Designing a nanobody against a Marinicauda STAS/SEC14 domain

A tryptophan, displayed on a helix among acidic, amide and aliphatic side chains, marked the site studied on this STAS/SEC14 domain-containing protein from Marinicauda. The binder was a 119-residue nanobody. All structures and binding effects described here came from computation rather than measurement.

Target sequence: MNIDYWKWIGGSCLYARIPAEPEIKDQLEPVIELLELAKSQELDGLAFDFDHAGTPMKRGEDLWQIDQIMAHAMNSSLKVFAIIDRSQRNAWWLDLVSELEKSGLEARLFYDPQLAREWVETRFNS

Starting nanobody: QVQLVESGGGLVQAGGSLRLSCAASGITARIVGMGWYRQAPGKERELVAGISFVSGRTYYADSVKGRFTISRDNAKNTVYLQMNSLKPEDTAVYYCAANLPSPRGYLYWGQGTQVTVSS

The two are predicted to dock like this:
Amino acid sequence: MNIDYWKWIGGSCLYARIPAEPEIKDQLEPVIELLELAKSQELDGLAFDFDHAGTPMKRGEDLWQIDQIMAHAMNSSLKVFAIIDRSQRNAWWLDLVSELEKSGLEARLFYDPQLAREWVETRFNS
Amino acid sequence: QVQLVESGGGLVQAGGSLRLSCAASGITARIVGMGWYRQAPGKERELVAGISFVSGRTYYADSVKGRFTISRDNAKNTVYLQMNSLKPEDTAVYYCAANLPSPRGYLYWGQGTQVTVSS
């Protein structure tokens, strides 16, 4: 795995910075690998930081990528899911967040990793 | 490791209907979605319709909305494409695709079935 990640919340959550790629579809392989890692370590939360999100997927083609993420997330211990897109230029994140919440996970989109961390902390300190 | 077999293609007059079927075999328990692409000569392959096995969410290309319906056999990894009010521009090779969990997100492809709509 060629991805920098850090532990948050005493190790119950991982924060990862996703490497920049020309197209966002090429940034999703690291996301899937981190979901598999979160399953193996029985983590409760995952935060993905797309500091430089690539060109958005064509309408309709996001179906497959959302299903991949959903399948891995639902087959894991994850309860909290933060997506950070600093550019705020990619509306398909909203579709992903909607699908995650319909499945019973707590998910939210942020533009600022500090706000994402603060939100995640409220989930575990209730 | 997964094989996809399409059926139901053929020649049909404009305004007619066809129903395509795609049956998946092999290690099918991990399929998370299936769909149909088409490719006309000299054109890029395009997604026509898709269905999530995770949520039941469907997708349709704008060019086929209201005319085509994708459905799934609940007991099997089989999908159908009901194609109504067919037009000559629907003429293409139709490919079944299956979405399986993988780090790369690659789709598995069928061999294709020809649909020809005559005017």
């Amino acid at each position: 795995m060629n991805i920098d990640y850090w532990k948050w919340i005493g190790g119950s959550c991982l924060y990862a910075r996703i490497p920049a790629e020309p197209e966002i579809k090429d940034q999703l392989e690291p996301v899937i690998e981190l979901l598999e890692l979160a399953k193996s370590q029985e983590l409760d939360g995952l935060a993905f930081d797309f500091d430089h999100a690539g060109t958005p997927m064509k309408r309709g083609e996001d179906l497959w990528q959302i299903d991949q993420i959903m399948a891995h997330a639902m087959n894991s211990s994850l309860k909290v899911f933060a997506i950070i897109d600093r550019s705020q230029r990619n509306a398909w994140w909203l579709d992903l967040v909607s699908e995650l919440e319909k499945s019973g996970l707590e998910a939210r989109l942020f533009y600022d990793p500090q706000l994402a961390r603060e939100w995640v902390e409220t989930r575990f300190n209730s | 490791q997964v094989q996809l077999v399409e059926s139901g293609g053929g020649l049909v007059q404009a305004g007619g209907s066809l129903r395509l079927s795609c049956a998946a075999s092999g290690i099918t328990a991990r399929i998370v979605g299936m769909g149909w692409y088409r490719q006309a000569p000299g054109k890029e392959r395009e997604l026509v319709a898709g269905i999530s096995f995770v949520s039941g969410r469907t997708y349709y290309a704008d060019s086929v909305k209201g005319r085509f319906t994708i459905s799934r056999d609940n007991a099997k990894n089989t999908v159908y494409l009901q194609m109504n009010s067919l037009k000559p521009e629907d003429t293409a090779v139709y490919y079944c695709a299956a979405n399986l969990p993988s780090p790369r997100g690659y789709l598995y492809w069928g061999q294709g079935t020809q649909v020809t709509v005559s005017s």

Residues were numbered sequentially along each chain, without an antibody numbering scheme. At the outset, the nanobody's Tyr37, Leu47, Asn99 and Leu107 surrounded the target's Trp64, while CDR3 hydrogen-bonded to the target's Gln68. Each mutant was made from, and compared with, the best design so far, called the current lead.

1. Introduced together into the starting design, S52K, P101Y and L107M produced a large predicted loss in binding. Ser52 in CDR2 had hydrogen-bonded to the target's Asp67. In CDR3, Pro101 had grazed the target's Gln68 and His72, and Leu107 had packed against its Trp64. The mutant could not be placed reliably on the target, and no single replacement could be blamed.

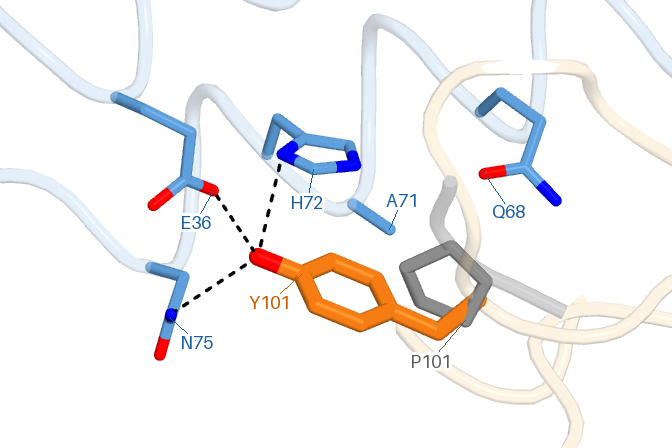
P101Y, with the old side chain in gray, the new one in orange, and target residues including Gln68, Ala71, His72 and Asn75 in blue. Only one of the repeated predictions is pictured each time, with dashes for its possible hydrogen bonds; a bond that most other predictions lack is treated as absent in the text.

2. With P101G alone, the predicted affinity fell sharply, and no dependable complex emerged. Proline's light contact with the target's Gln68 and His72 seemed too little to explain this. Glycine allows far more backbone freedom than other residues, so it may have loosened a stretch of CDR3 whose backbone bonded to the target.

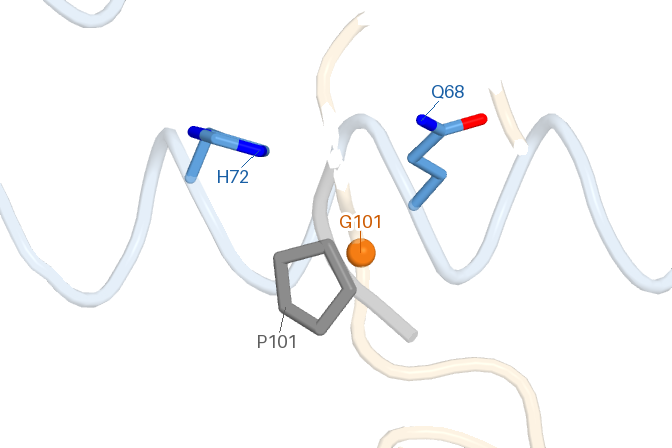
P101G beside the target's Gln68 and His72.

3. The complex bearing N99F was predicted to be looser than with the current lead. Asn99 in CDR3 had packed against the target's Trp64 and Gln68, hydrogen-bonding to the backbone of the first and also to the second. Phenylalanine could supply neither bond and needed more room, a plausible explanation, although the mutant's position remained uncertain.

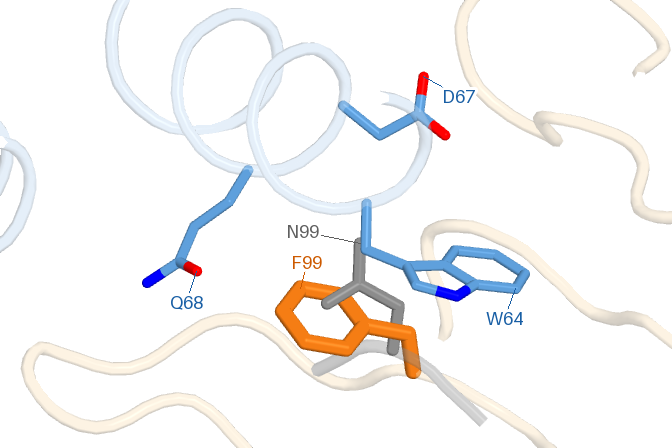
N99F with the target's Trp64, Asp67 and Gln68.

4. Following Y59F, the nanobody was predicted to bind more strongly, and this mutant became the current lead. The CDR2 ring lay against the target's Arg59 and Gly60 with or without its hydroxyl. Elsewhere, the binder's Arg57 gained packing on the target's Asp95, and the binder's Asp62 formed a salt bridge with the target's Arg59. Removing the hydroxyl perhaps let this edge settle closer.

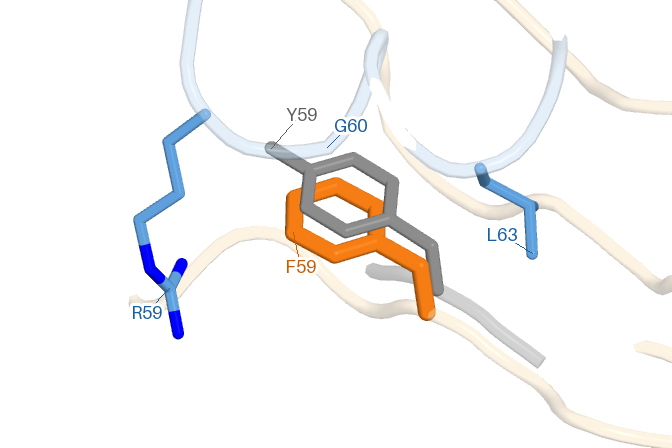
Y59F near the target's Arg59, Gly60 and Leu63.

5. Introduced into the current lead, P101F produced a predicted gain in binding and was carried forward. Where proline had only brushed the target, phenylalanine packed against its Ala71, His72 and Asn75, and the binder's Asn99 picked up packing on the target's Gln68. A broad ring apparently suited this stretch of helix. The similar tyrosine in mutant 1 had come with two other replacements, so it offered no clean comparison.

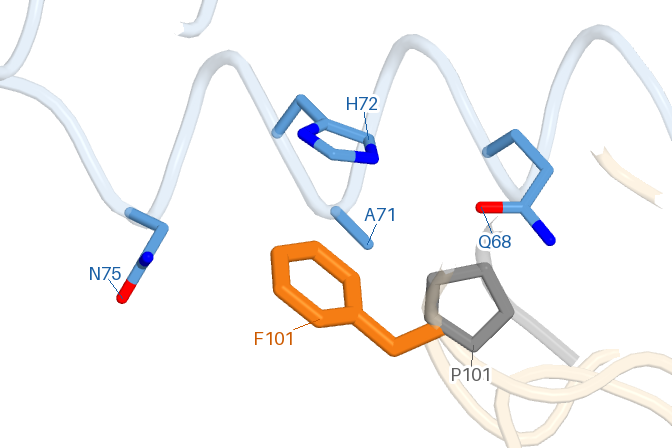
P101F with the target's Gln68, Ala71, His72 and Asn75.

6. With V32D, the computed affinity dropped steeply. Val32 in CDR1 had rested against the target's Asp67, and the mutant yielded no trustworthy binding arrangement. The likely cause was repulsion between two carboxylates, together with the cost of removing water from a charged group.

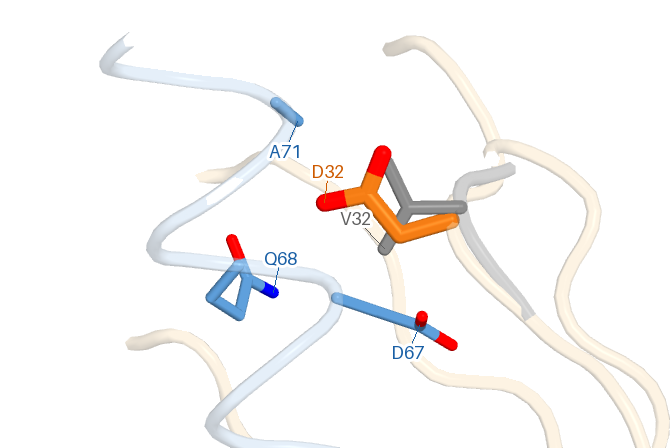
V32D, laid onto the earlier design's pose, with the target's Asp67, Gln68 and Ala71.

7. The complex bearing R30Y, S102F and L107A was expected to be much looser than with the current lead. Arg30 in CDR1 had hydrogen-bonded to the backbone of the target's Ala71, the backbone of Ser102 in CDR3 to its Gln68, and Leu107 had leaned on its Trp64. No reliable complex was obtained, so crowding by the two rings could not be separated from the loss of leucine's bulk.

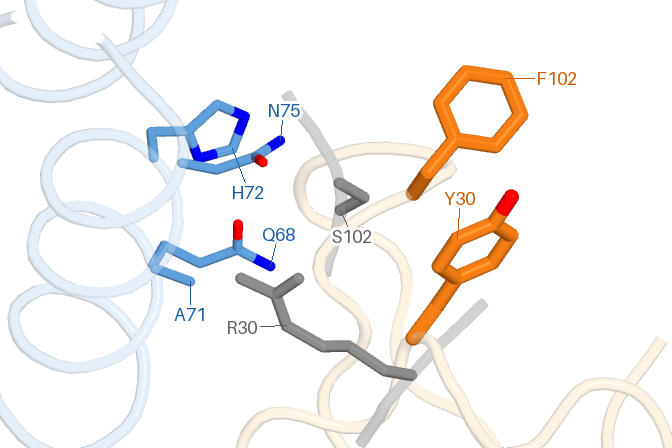
S102F and R30Y near the target's Gln68, Ala71, His72 and Asn75.

8. Following G35D, predicted binding was far weaker, and the nanobody found no convincing position. Gly35, at the end of CDR1, had made only glancing contact with the target's Trp64. Its value probably lay in the space it left for the indole, where aspartate would add both bulk and charge.

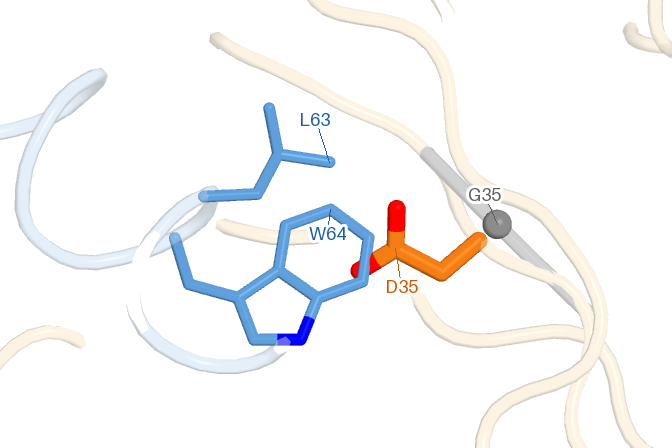
G35D, laid onto the earlier design's pose, beside the target's Leu63 and Trp64.

9. Introduced as a pair, G33M and N99D produced a large predicted loss in binding, with no credible complex. Gly33 in CDR1 had sat just within reach of the target's Trp64 and Asp67. Methionine may have crowded them, while aspartate lacked the amide with which Asn99 could donate a hydrogen bond to the backbone of Trp64. Either change, or both, could have been responsible.

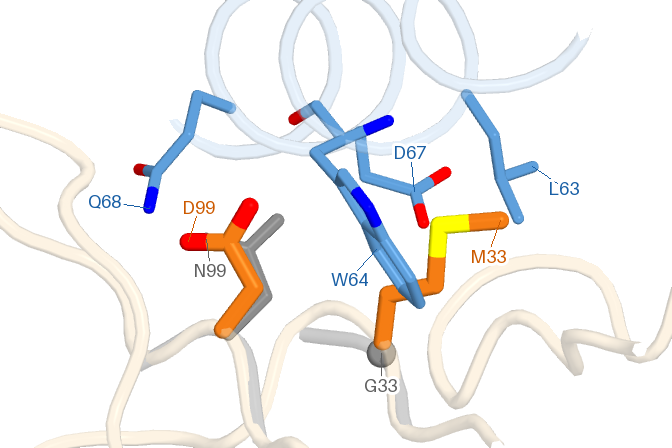
N99D and G33M, laid onto the earlier design's pose, with the target's Leu63, Trp64, Asp67 and Gln68.

10. With P103F and G105A, the predicted affinity rose, and the pair entered the current lead. In CDR3, Phe103 packed on the target's Glu36 as proline had, and Ala105, like glycine, only skimmed its Gln65 and Gln68. The binder's Ser102 gained a hydrogen bond to the target's Gln68. A subtle adjustment of the loop was possible, but the contacts did not single out either replacement.

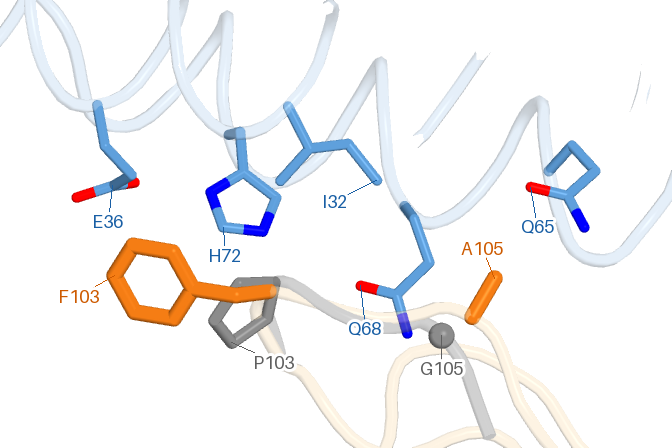
P103F and G105A near the target's Glu36, Gln65 and Gln68.

11. The complex bearing R30Q and M34I was predicted to be looser than with the current lead. In CDR1, Arg30 had lightly touched the target's Ala71 and Asn75, whereas the shorter glutamine kept no lasting contact. Ile34, like methionine, scarcely reached the target's Trp64. The binder's Leu47 gained packing on that tryptophan, but its Ser102 lost the newly gained bond to the target's Gln68, which perhaps mattered more.

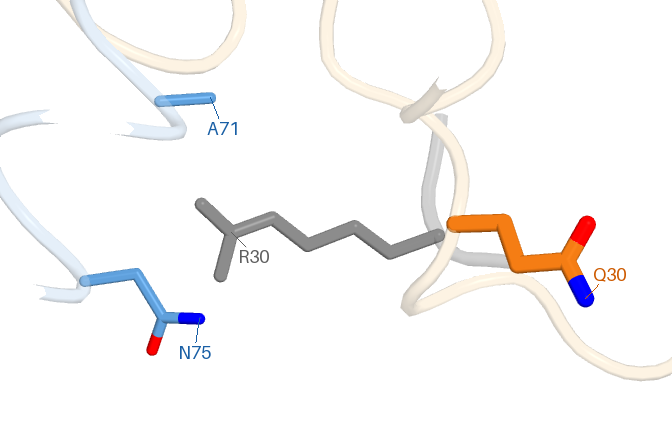
R30Q beside the target's Ala71 and Asn75.

12. Following S102G, F103P and A105V, the nanobody was predicted to bind more strongly, and all three were kept. Gly102 gave up serine's side-chain bond to the target's Gln68 but preserved the backbone bonds to Gln68 and His72. The restored Pro103 left the target's Glu36 and grazed its Glu29 and Ile32. Val105 packed against the target's Trp64, Gln65 and Gln68, where alanine had made little contact. That filled space was an attractive explanation, though valine was not tested alone.

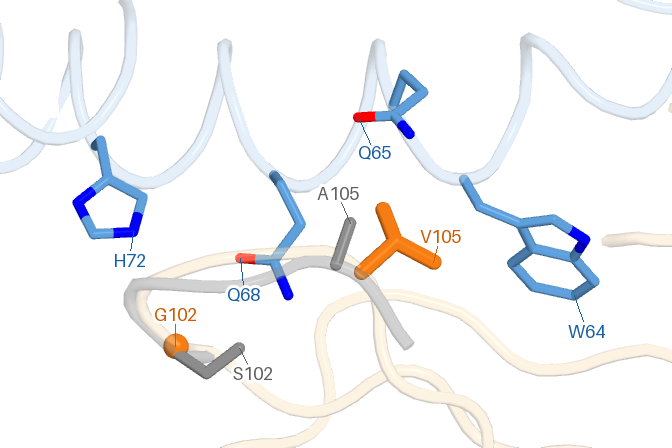
S102G and A105V with the target's Trp64, Gln65, Gln68 and His72.

13. Introduced into the current lead, F101L produced essentially no net change in predicted binding, and phenylalanine stayed. Leucine kept the packing on the target's His72 but not on Ala71 or Asn75. The binder's Arg30 and Val32 lost contacts with the target's Ala71, and Val105 with its Gln68, while Val54 gained one with its Asp67. The contacts did not explain the even result, but a large aliphatic group seemed an adequate substitute for the ring.

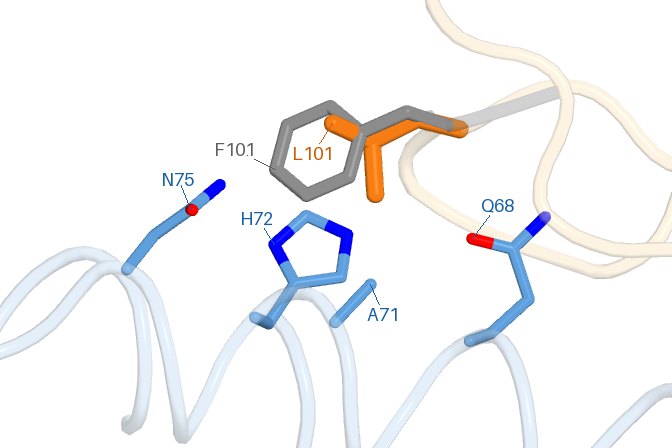
F101L with the target's Gln68, Ala71, His72 and Asn75.

14. With G33Y, V105G and L107T, the predicted affinity fell a long way. Tyr33 packed on the target's Trp64, but Gly105 and Thr107 surrendered the packing that valine and leucine had provided there. The binder's framework Tyr37 lost its hydrogen bond to that tryptophan, its Arg57 lost packing on the target's Asp95, and its Val32 shifted from the target's Ala71 to Gln68. One new aromatic contact apparently could not offset the wider disturbance.

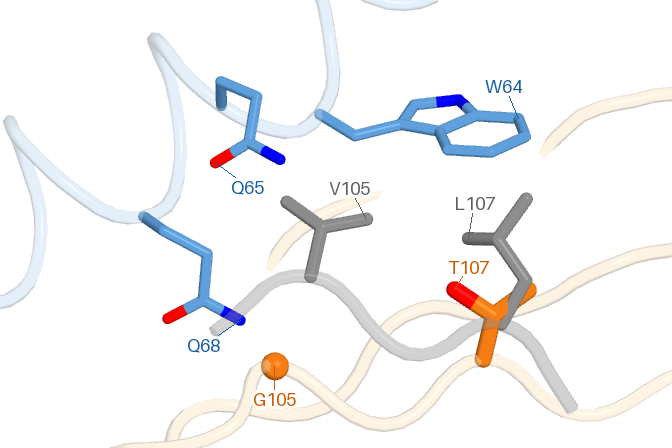
V105G and L107T with the target's Trp64, Gln65 and Gln68.

15. The complex bearing S52K, R57Q and L107Y was expected to be far looser, and its geometry could not be established. Arg57 in CDR2 had packed on the target's Asp95 and Glu99 and formed a salt bridge with Asp95, which neutral glutamine could not reproduce. Lysine might seem a good partner for the target's Asp67, yet both mutants carrying S52K fared badly. Both also altered Leu107 beside the target's Trp64, leaving the cause unresolved.

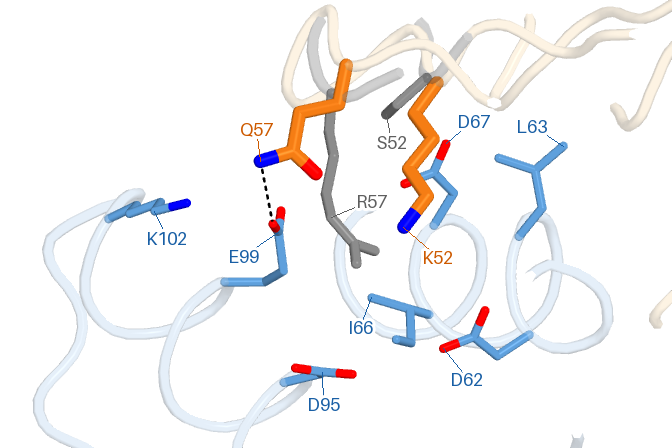
R57Q and S52K with target residues including Asp67, Asp95 and Glu99.

16. Following R57Q and N99D, the nanobody was predicted to bind more weakly. Gln57 still touched the target's Glu99 but lost Asp95 and the salt bridge. Asp99 packed on the target's Trp64 and Gln68 and still bonded to Gln68, but no longer to the tryptophan's backbone. The binder's Ala97 gained packing on Trp64, and its Val32 again moved from the target's Ala71 to Gln68. The two lost polar interactions probably outweighed the added packing.

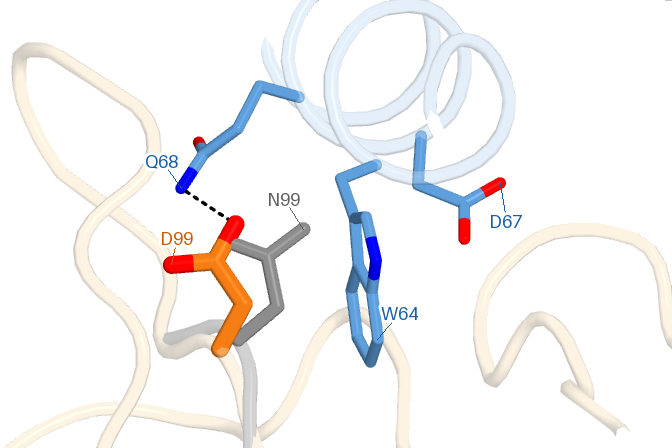
N99D beside the target's Trp64, Asp67 and Gln68.

17. Introduced alone, N99A produced a predicted loss in binding. Alanine hardly reached the target's Trp64 and made neither of asparagine's hydrogen bonds, and the binder's Val32 lost the target's Ala71. Since larger and smaller side chains had both done worse, this position seemed to need the amide itself.

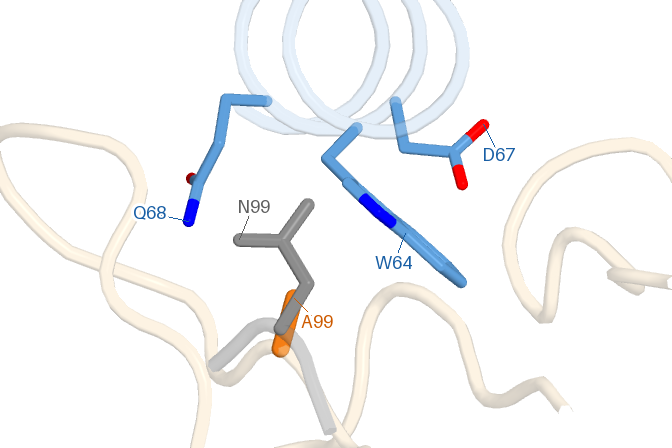
N99A with the target's Trp64, Asp67 and Gln68.

18. With G35V, the computed affinity fell sharply. Valine packed on the target's Trp64 where glycine had hardly touched it, but the binder's Tyr37 lost its hydrogen bond to that residue, and its Arg30 and Val32 lost the target's Ala71. Taken with G35D, this suggested that even an uncharged side chain intruded on the tryptophan's space.

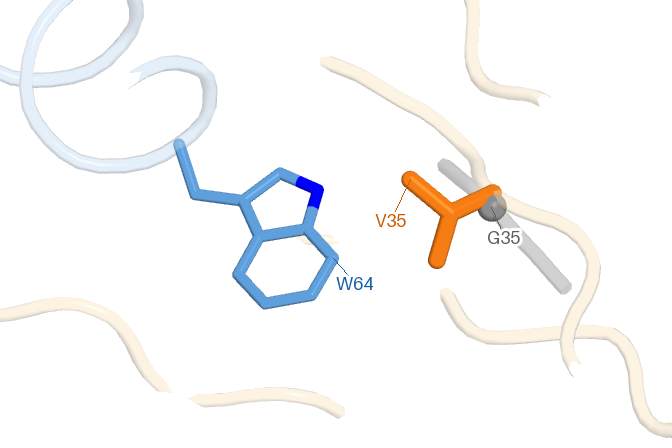
G35V beside the target's Trp64.

The best design overall was mutant 12, which differed from the start by Y59F, P101F, S102G and G105V. It was predicted to bind far better than the starting nanobody, with a confidently modelled interface.

Final nanobody: QVQLVESGGGLVQAGGSLRLSCAASGITARIVGMGWYRQAPGKERELVAGISFVSGRTFYADSVKGRFTISRDNAKNTVYLQMNSLKPEDTAVYYCAANLFGPRVYLYWGQGTQVTVSS

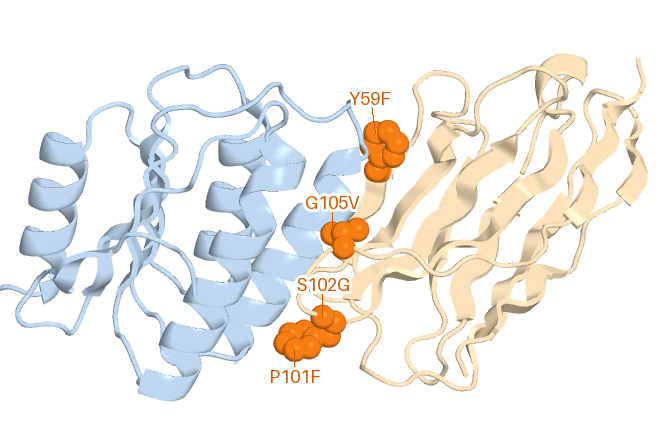
The whole final complex, with the target in pale blue, the binder in pale orange, and side chains that differ from the start as orange spheres.

The predictions favored a binder that enclosed the target's Trp64 while leaving it room. Tyr37 supplied a hydrogen bond, Val105 and Leu107 supplied nonpolar walls, and Gly35 left the space open. The amide of Asn99 linked the target's Trp64 backbone and Gln68, while the binder's backbone at positions 100, 102 and 104 also bonded to Gln68. Position 101 did best with a large hydrophobic residue, phenylalanine or leucine, against the target's His72.

Around this core, the models favored phenylalanine at binder position 59, uncharged Val32 and Ser52 beside the target's Asp67, and complementary charges at the rim. The binder's Arg57, Arg104 and Asp62 paired with the target's Asp95, Glu29 and Arg59, respectively. The predictions argued against an acid at binder position 32, a side chain at 35, glycine at 101 and loss of the amide at 99. Bulk at 33 and replacements at 30, 52, 57 or 107 were also disfavored, though only ever in combination with other changes.